# Antibody Fv replacements against an *Escherichia coli* helix-turn-helix transcriptional regulator

The target is a helix-turn-helix transcriptional regulator from *Escherichia coli*.

Target sequence: TRFPHLVSGFFVGGNMEPKLLRVDQVLELLNISRSKLYKLLNTEPVFPRPIKLGGMLYFIPEEIDEFINLQRRVKR

Starting Fv, with VH and VL each numbered sequentially: VH: EVQLVESGGGLVQPGGSLRLSCAASGFSISDFAIHWVRQAPGKGLEWVAATGGEGSLETYADSVKGRFTISADTSKNTAYLQMNSLRAEDTAVYYCARIPEGGTRPFAYWGQGTLVTVSS VL: DIQMTQSPSSLSASVGDRVTITCRASQSIYLRLAWYQQKPGKAPKLLIYSASNLASGVPSRFSGSRSGTDFTLTISSLQPEDFATYYCQQDRSIPTFGQGTKVEIK

Predicted structure:
Amino acid sequence: TRFPHLVSGFFVGGNMEPKLLRVDQVLELLNISRSKLYKLLNTEPVFPRPIKLGGMLYFIPEEIDEFINLQRRVKR
Amino acid sequence: EVQLVESGGGLVQPGGSLRLSCAASGFSISDFAIHWVRQAPGKGLEWVAATGGEGSLETYADSVKGRFTISADTSKNTAYLQMNSLRAEDTAVYYCARIPEGGTRPFAYWGQGTLVTVSS
Amino acid sequence: DIQMTQSPSSLSASVGDRVTITCRASQSIYLRLAWYQQKPGKAPKLLIYSASNLASGVPSRFSGSRSGTDFTLTISSLQPEDFATYYCQQDRSIPTFGQGTKVEIK
């Protein structure tokens, strides 16, 4: 799959949460620095917004994939 | 301190055009996306458009796509919303807004709004 | 687009009452839910982000919670300055807002 190292799903407050990506995993997938990631978060309206869970930031893999696909179409 | 000031609102006939400005201070608009959110009189909030400036994608709500254009001028630290083919349903107070640094929080900074009235 | 259905549309309450407002998302938005307070003639003020985190300077009487696609804003003991209209907003996708809940003095 495009996201082979996803964090496994888990329960939060009685809810099953989907598999999520940590910040480091997003940096690796996009091949960008942490600094670049935070710039995207501030400047790019279409860049997926993280969720805060247990004091940590997570990204939804589907949304990261969508962003990657969008970037390929725009560059063409 | 972060400030956003909208201007350019007014009365316009259906089919007309108007350009709104969002003057930013306390930060550079090259470092943060500017969003436009509108509120029809007595109604709720509707997100309209956003841009992060040079190199970022512009995004639009379906209700305004093809009629409104968002842009930014970094030399003036100002974002713009060009509104064409205006309709009665575009009547609203238009706010510009910004997220705080880090991307986890939504709109924490808002201007005071500018009223656009579309009426014959 | 993700629809946010907010209820009730209005409510009347007295100072000191516990007030509960709900929003339901039309599909999963995970924790990507914010609550805003808006007073007449003013821009909205952010209260809660990521479903349950208080924004800076917001009193602890405000709290947010989630159960699936149902989200709740609670004011534990209503104060005079809390009479306002409250909006939820999702930001999983193109931002969309609930229709608002007006909290009025009884």

Every structure described here, like every gain, loss or lack of change in binding, is a computational estimate rather than a measurement.

## Trial 1: VL D91A

What happens when VL D91A replaces an acidic side chain in CDR-L3 with a methyl group?

The replacement is predicted to improve binding over the starting design. Both the old and the new residue only graze target R49, and VH T104 loses its contact with target L57, so the contacts do not explain the gain. One possibility is that a carboxylate here gives up water without gaining a good partner, a cost that alanine avoids. VL D91A is carried forward.

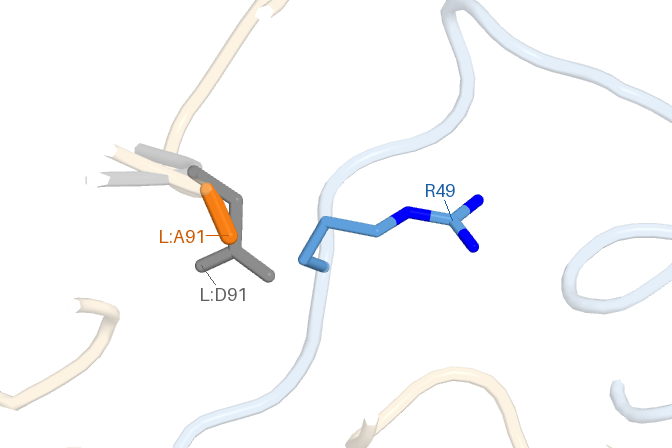
VL D91A beside target R49, with the old side chain in gray, the new one in orange and the target residue in blue. Throughout, dashed lines are the polar contacts of just the one model drawn; some don't hold up in repeat predictions, and the text doesn't count them.

## Trial 2: VL R32F

How does the design fare when VL R32F exchanges a positive charge in CDR-L1 for an aromatic ring?

Predicted affinity is far lower than for the best design so far. VL R32 forms a salt bridge with target E63, donates a hydrogen bond to the backbone of target R49, and lies against target R49 and I51. The variant cannot be placed reliably on the target, so its contacts are unknown. A phenyl ring offers neither a charge nor a hydrogen-bond donor, which probably accounts for the loss. VL R32 stays.

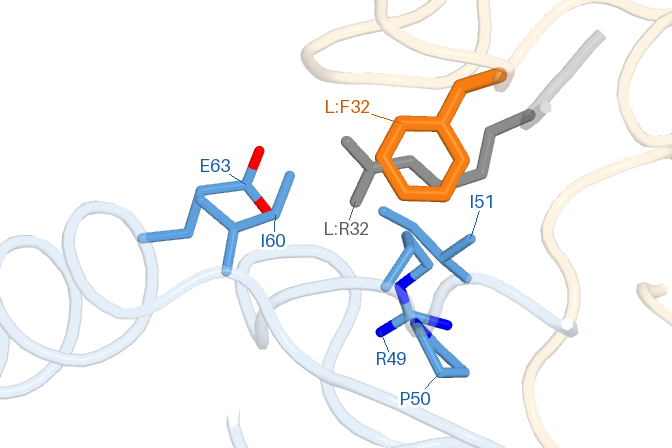
VL R32F with target R49, P50, I51, I60 and E63.

## Trial 3: VL Y30I

What follows from VL Y30I, which turns an aromatic residue in CDR-L1 into a branched aliphatic one?

Predicted binding is essentially unchanged. VL Y30 rests on a nonpolar patch made of target P18, I51 and I60, and isoleucine reaches the same residues. This suggests that the patch is satisfied by hydrophobic contact, with no special need for the ring or its hydroxyl. The best design so far keeps VL Y30.

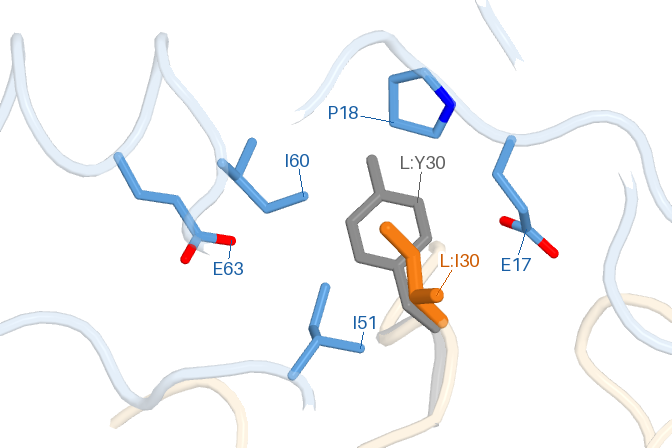
VL Y30I with target E17, P18, I51, I60 and E63.

## Trial 4: VH G103Q

What is the effect of VH G103Q, which adds a long, neutral, polar side chain to CDR-H3?

The variant scores below the best design so far. VH G103 makes only glancing contact with target L41, N42, R49 and P50. Glutamine settles against target Y38 and L41 and hydrogen bonds to target N42, but the neighboring VH G102 loses its backbone hydrogen bond to that same asparagine. The added contacts may come at the price of a loop shape that glycine allows. The replacement is dropped.

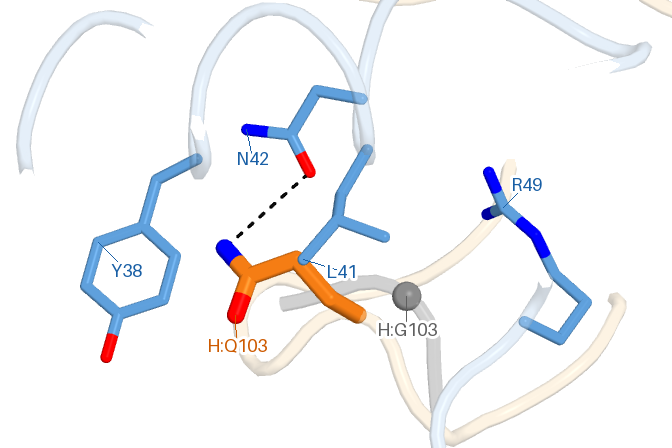
VH G103Q with target Y38, L41, N42 and R49.

## Trial 5: VH G103E

What does VH G103E do by placing a negative charge at the same CDR-H3 position?

It is predicted to impair binding. Where glycine brushes the target, glutamate finds no lasting contact. Since both the amide and the acid fall short, charge alone is unlikely to be the cause, and the loop more plausibly benefits from the small size or backbone freedom of glycine. VH G103 is retained.

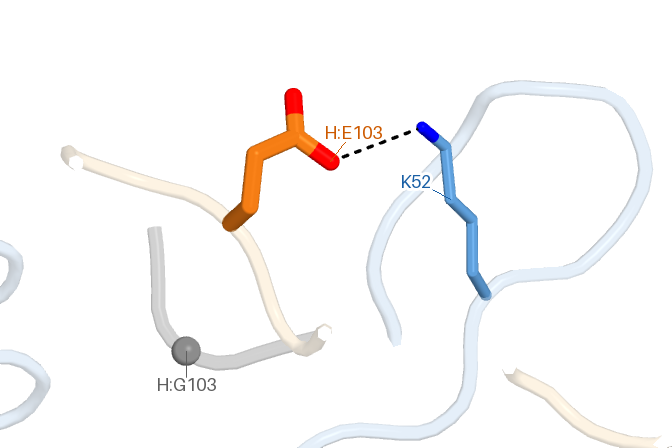
VH G103E with target K52, the old binder laid onto the new pose.

## Trial 6: VL R32Y

How does VL R32Y, which brings a ring bearing a hydroxyl into CDR-L1, compare with the best design so far?

The result is a large predicted loss. No trustworthy bound arrangement emerges, so there are no new contacts to interpret. Tyrosine can donate a hydrogen bond, but it cannot reproduce the salt bridge from VL R32 to target E63. As with phenylalanine, bulk seems a poor substitute for the charge and flexible reach of arginine, which remains in place.

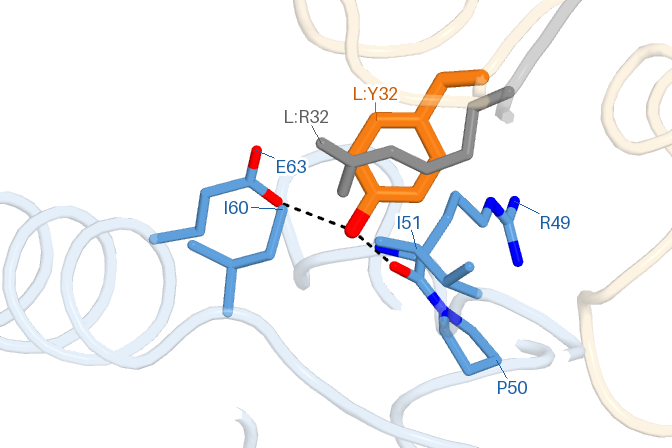
VL R32Y with target R49, P50, I51, I60 and E63.

## Trial 7: VH T51I

What happens when VH T51I makes a small polar residue in CDR-H2 larger and nonpolar?

Predicted binding is reduced. VH T51 only skims target P45, and isoleucine has no stable contact with the target, but the surrounding contacts shift. VH G53 gains a backbone-to-backbone hydrogen bond with target T43, and VH S56 bonds to target E44 and the backbone of target T43. Meanwhile, VH A33 loses its packing against target T43, and VH L57 loses its backbone hydrogen bond to target E44. The effect therefore appears indirect, perhaps through a less favorable seating of the loop. VH T51 stays.

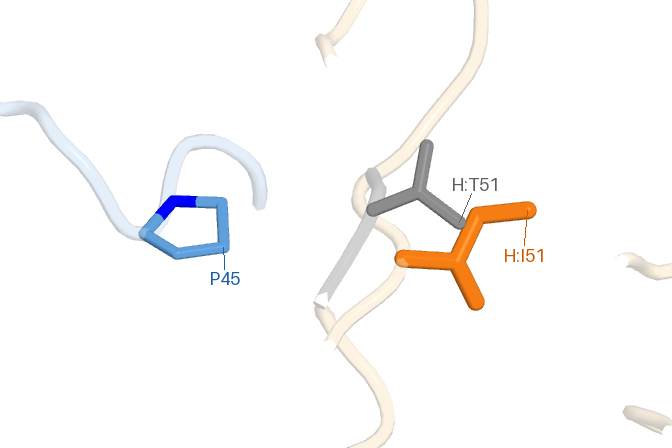
VH T51I with target P45.

## Trial 8: VL S93R

What comes of VL S93R, which puts a long, positively charged side chain in CDR-L3?

Predicted affinity is higher than for the best design so far. Serine has no persistent contact with the target. Arginine forms a salt bridge with target E66, hydrogen bonds to the backbone of target V46, and lies along target V46 and P48. Its neighbor VL R92 gains a backbone-to-backbone hydrogen bond with target R49, packing against target E63 and a salt bridge with target E66, while VL L31 loses contact with target I51.

Arginine probably suits this spot because an acidic helix face lies beside a nonpolar stretch of target loop, giving both its charged tip and its aliphatic stem a partner. VL S93R joins VL D91A in the best design so far.

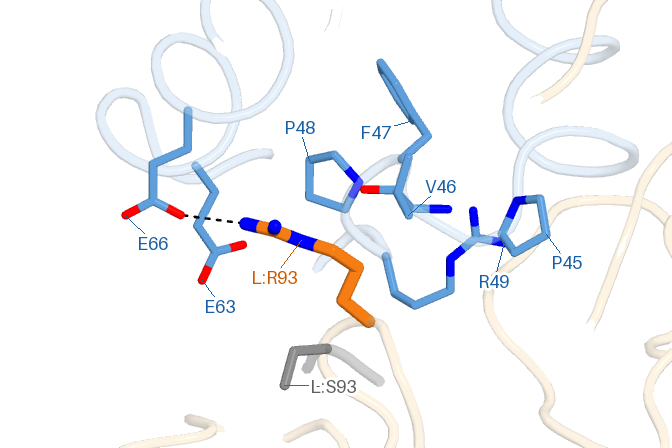
VL S93R with nearby target residues, including V46, P48, R49, E63 and E66.

## Trial 9: VH L57F

How does the design respond to VH L57F, an aliphatic-to-aromatic replacement in CDR-H2?

It scores about level with the best design so far. Either residue contacts target E44, V46, L70 and V74, and either hydrogen bonds through its backbone to target E44. This largely nonpolar surface apparently has room for the ring but gains little from it. The design keeps VH L57.

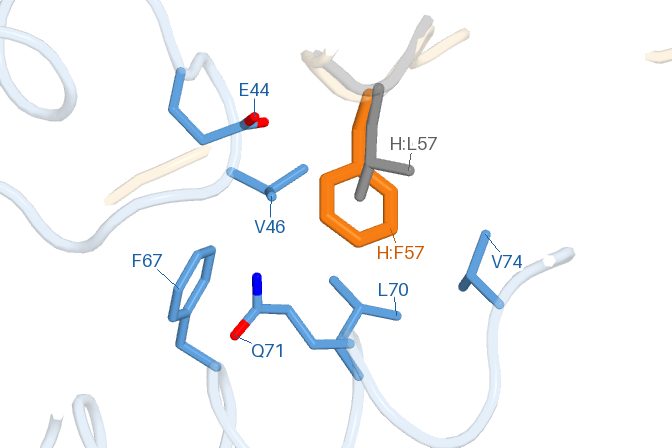
VH L57F with target E44, V46, F67, L70, Q71 and V74.

## Trial 10: VH A33L

What is the outcome when VH A33L enlarges a nonpolar side chain in CDR-H1?

The replacement is predicted to impair binding severely. VH A33 sits against target T43 and P45 and shares a backbone-to-backbone hydrogen bond with target N42. Leucine keeps these contacts and also touches target E44. Elsewhere, VH T59 shifts from target V46 to P45, and VL L31 regains contact with target I51.

These changes do not readily explain so large a loss. With the backbones this close, leucine may crowd a space that fits a methyl group. VH A33 is retained.

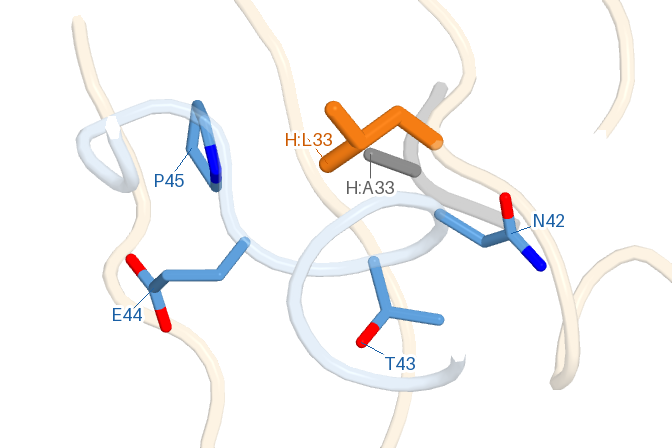
VH A33L with target N42, T43, E44 and P45.

## Trial 11: VH G52S

What does VH G52S do by adding a small hydroxyl-bearing side chain to CDR-H2?

It brings a predicted gain. Glycine only lightly touches target T43 and P45, whereas serine hydrogen bonds to target E44. The backbones of VH G53 and E54 also bond to that glutamate, and VH H35 comes to rest against target P45. In exchange, VH L57 gives up its backbone hydrogen bond to target E44 and its contacts with target V46 and L70.

A likely reading is that the hydroxyl and the adjacent backbone amides form a cradle of donors for the target carboxylate. VH G52S is carried forward alongside VL D91A and VL S93R.

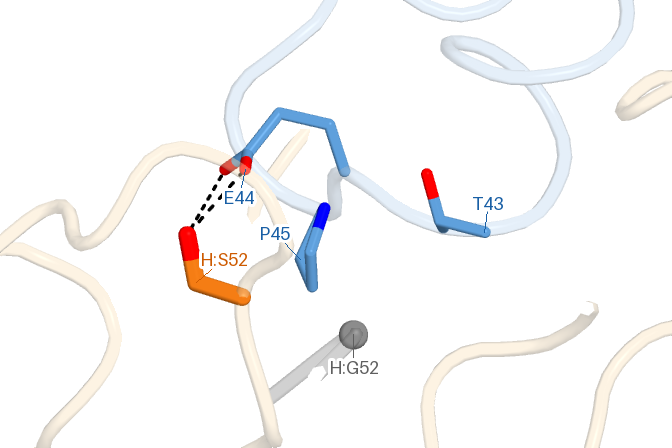
VH G52S with target T43, E44 and P45.

## Trial 12: VL R32G

What happens when VL R32G removes this CDR-L1 side chain altogether?

The variant scores far below the best design so far. Glycine keeps none of the arginine's contacts with target R49, I51 and E63. VL R92 picks up packing against target R49 and a hydrogen bond to its backbone, but VH S52, G53 and E54 all lose their hydrogen bonds to target E44. Taken with the aromatic replacements, this suggests that the polar contacts of VL R32 help position the whole Fv. The arginine stays.

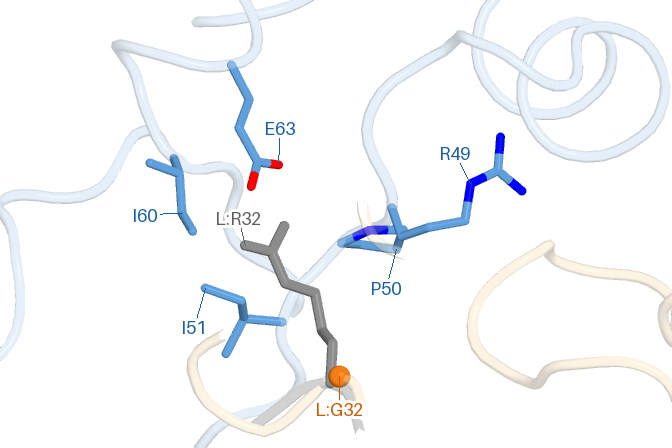
VL R32G with target R49, P50, I51, I60 and E63.

## Trial 13: VH S52I

How does the design fare with VH S52I, which puts a branched hydrophobic side chain in CDR-H2?

Predicted binding is sharply reduced. Isoleucine leans on target T43 but cannot make serine's hydrogen bond to target E44. VH G53 loses its backbone bond to that glutamate too, and VH E54 loses both its packing against it and a hydrogen bond to target Q71. VH L57 gains a contact with target V74.

Serine outranks both glycine and isoleucine here, which points to a preference for a compact hydrogen-bond donor. VH S52 is kept.

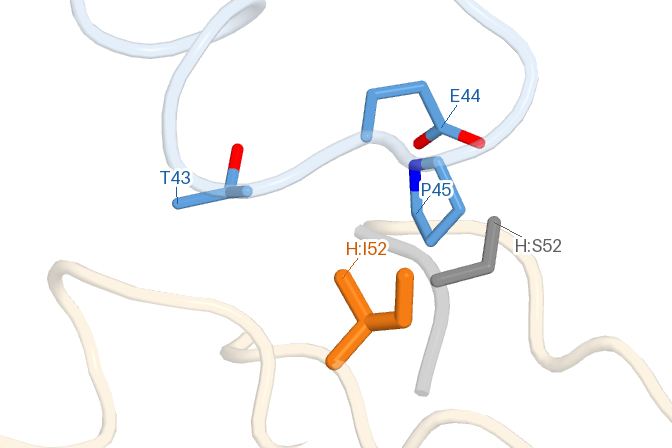
VH S52I with target T43, E44 and P45.

## Trial 14: VH F32Q

What follows when VH F32Q trades an aromatic ring in CDR-H1 for a flexible amide?

Predicted affinity is much lower than for the best design so far. Both side chains lie against target N42, and the only contact lost is the backbone hydrogen bond from VH G53 to target E44. That seems too little to explain the size of the drop. The rigid ring may also brace CDR-H1 and the loops beside it. VH F32 remains.

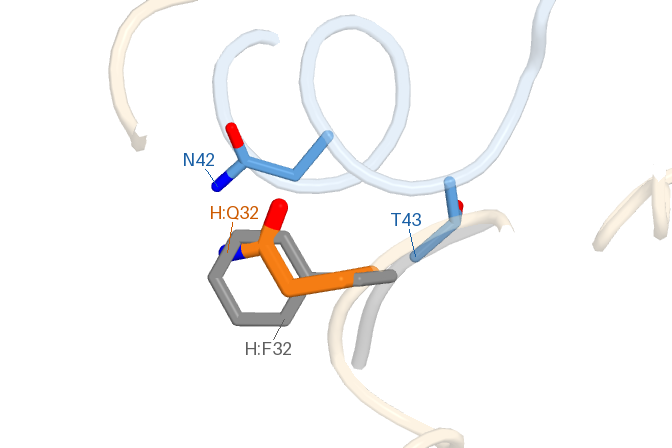
VH F32Q with target N42 and T43.

## Trial 15: VH E54D

What is the effect of VH E54D, which keeps a negative charge in CDR-H2 but shortens the side chain by a methylene group?

The predicted loss is large. VH E54 forms a salt bridge with target K36, fits against target L40, E44 and Q71, and hydrogen bonds to target Q71 and, through its backbone, to target E44. Aspartate holds no lasting contact. VH S52 and G53 also lose their bonds to target E44, and VH S56 parts from target V46. The shorter side chain probably cannot reach the same partners, leaving the loop poorly anchored. VH E54 is retained.

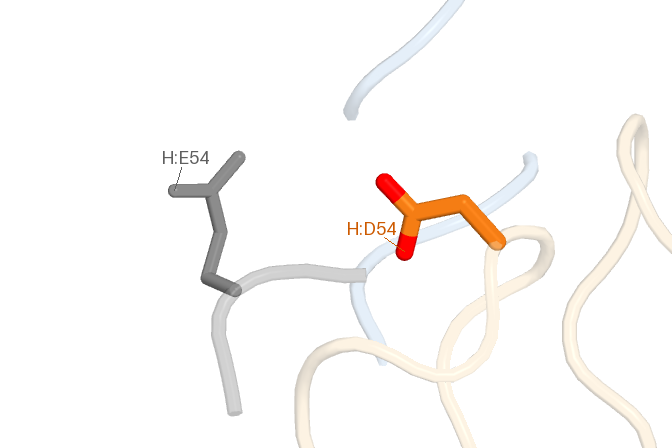
VH E54D with the old binder laid onto the new pose and no target residue close enough to be drawn.

## The final design

The best design overall carries VL D91A, VL S93R and VH G52S. Its predicted affinity is far higher than that of the starting Fv, and its interface is modelled with confidence.

Final sequence: VH: EVQLVESGGGLVQPGGSLRLSCAASGFSISDFAIHWVRQAPGKGLEWVAATSGEGSLETYADSVKGRFTISADTSKNTAYLQMNSLRAEDTAVYYCARIPEGGTRPFAYWGQGTLVTVSS VL: DIQMTQSPSSLSASVGDRVTITCRASQSIYLRLAWYQQKPGKAPKLLIYSASNLASGVPSRFSGSRSGTDFTLTISSLQPEDFATYYCQQARRIPTFGQGTKVEIK

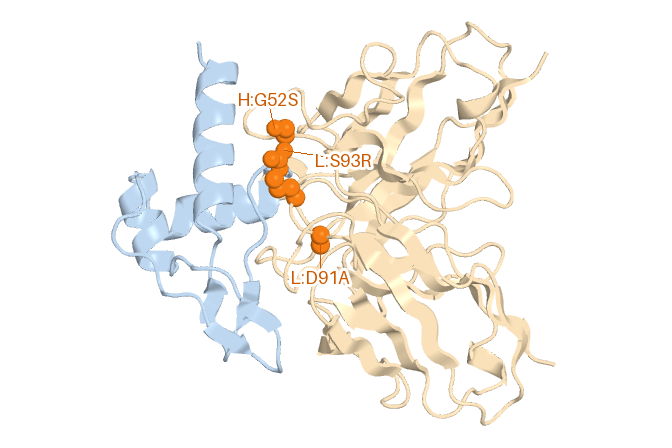
The whole final complex, with the target in pale blue, the binder in pale orange and the side chains that differ from the start as orange spheres.

## What this target wants from a binder

On the VL side, the predictions favor arginines facing the acidic helix residues E63 and E66 of the target. VL R32, R92 and R93 each pair a salt bridge there with a hydrogen bond to the backbone of the adjacent target loop. VL R32 is especially sensitive, with large predicted losses for phenylalanine, tyrosine and glycine. Alanine is preferred to aspartate at VL 91, while either tyrosine or isoleucine at VL 30 covers target P18, I51 and I60.

On the VH side, they favor a close fit around target N42 to P45. That means an aromatic ring at VH 32, a small side chain at VH 33, and a compact donor at VH 52 for target E44. VH 54 appears to need the full length of glutamate to reach target K36 and Q71. Leucine and phenylalanine do about equally well at VH 57, though that comparison precedes VH G52S.

The predictions argue against extra bulk at VH 33, isoleucine at VH 51 or 52, glutamine at VH 32, a shorter acid at VH 54, and long polar side chains in place of VH G103. Added contacts alone do not ensure a predicted gain, so each replacement is best judged together with its effect on the neighboring loops.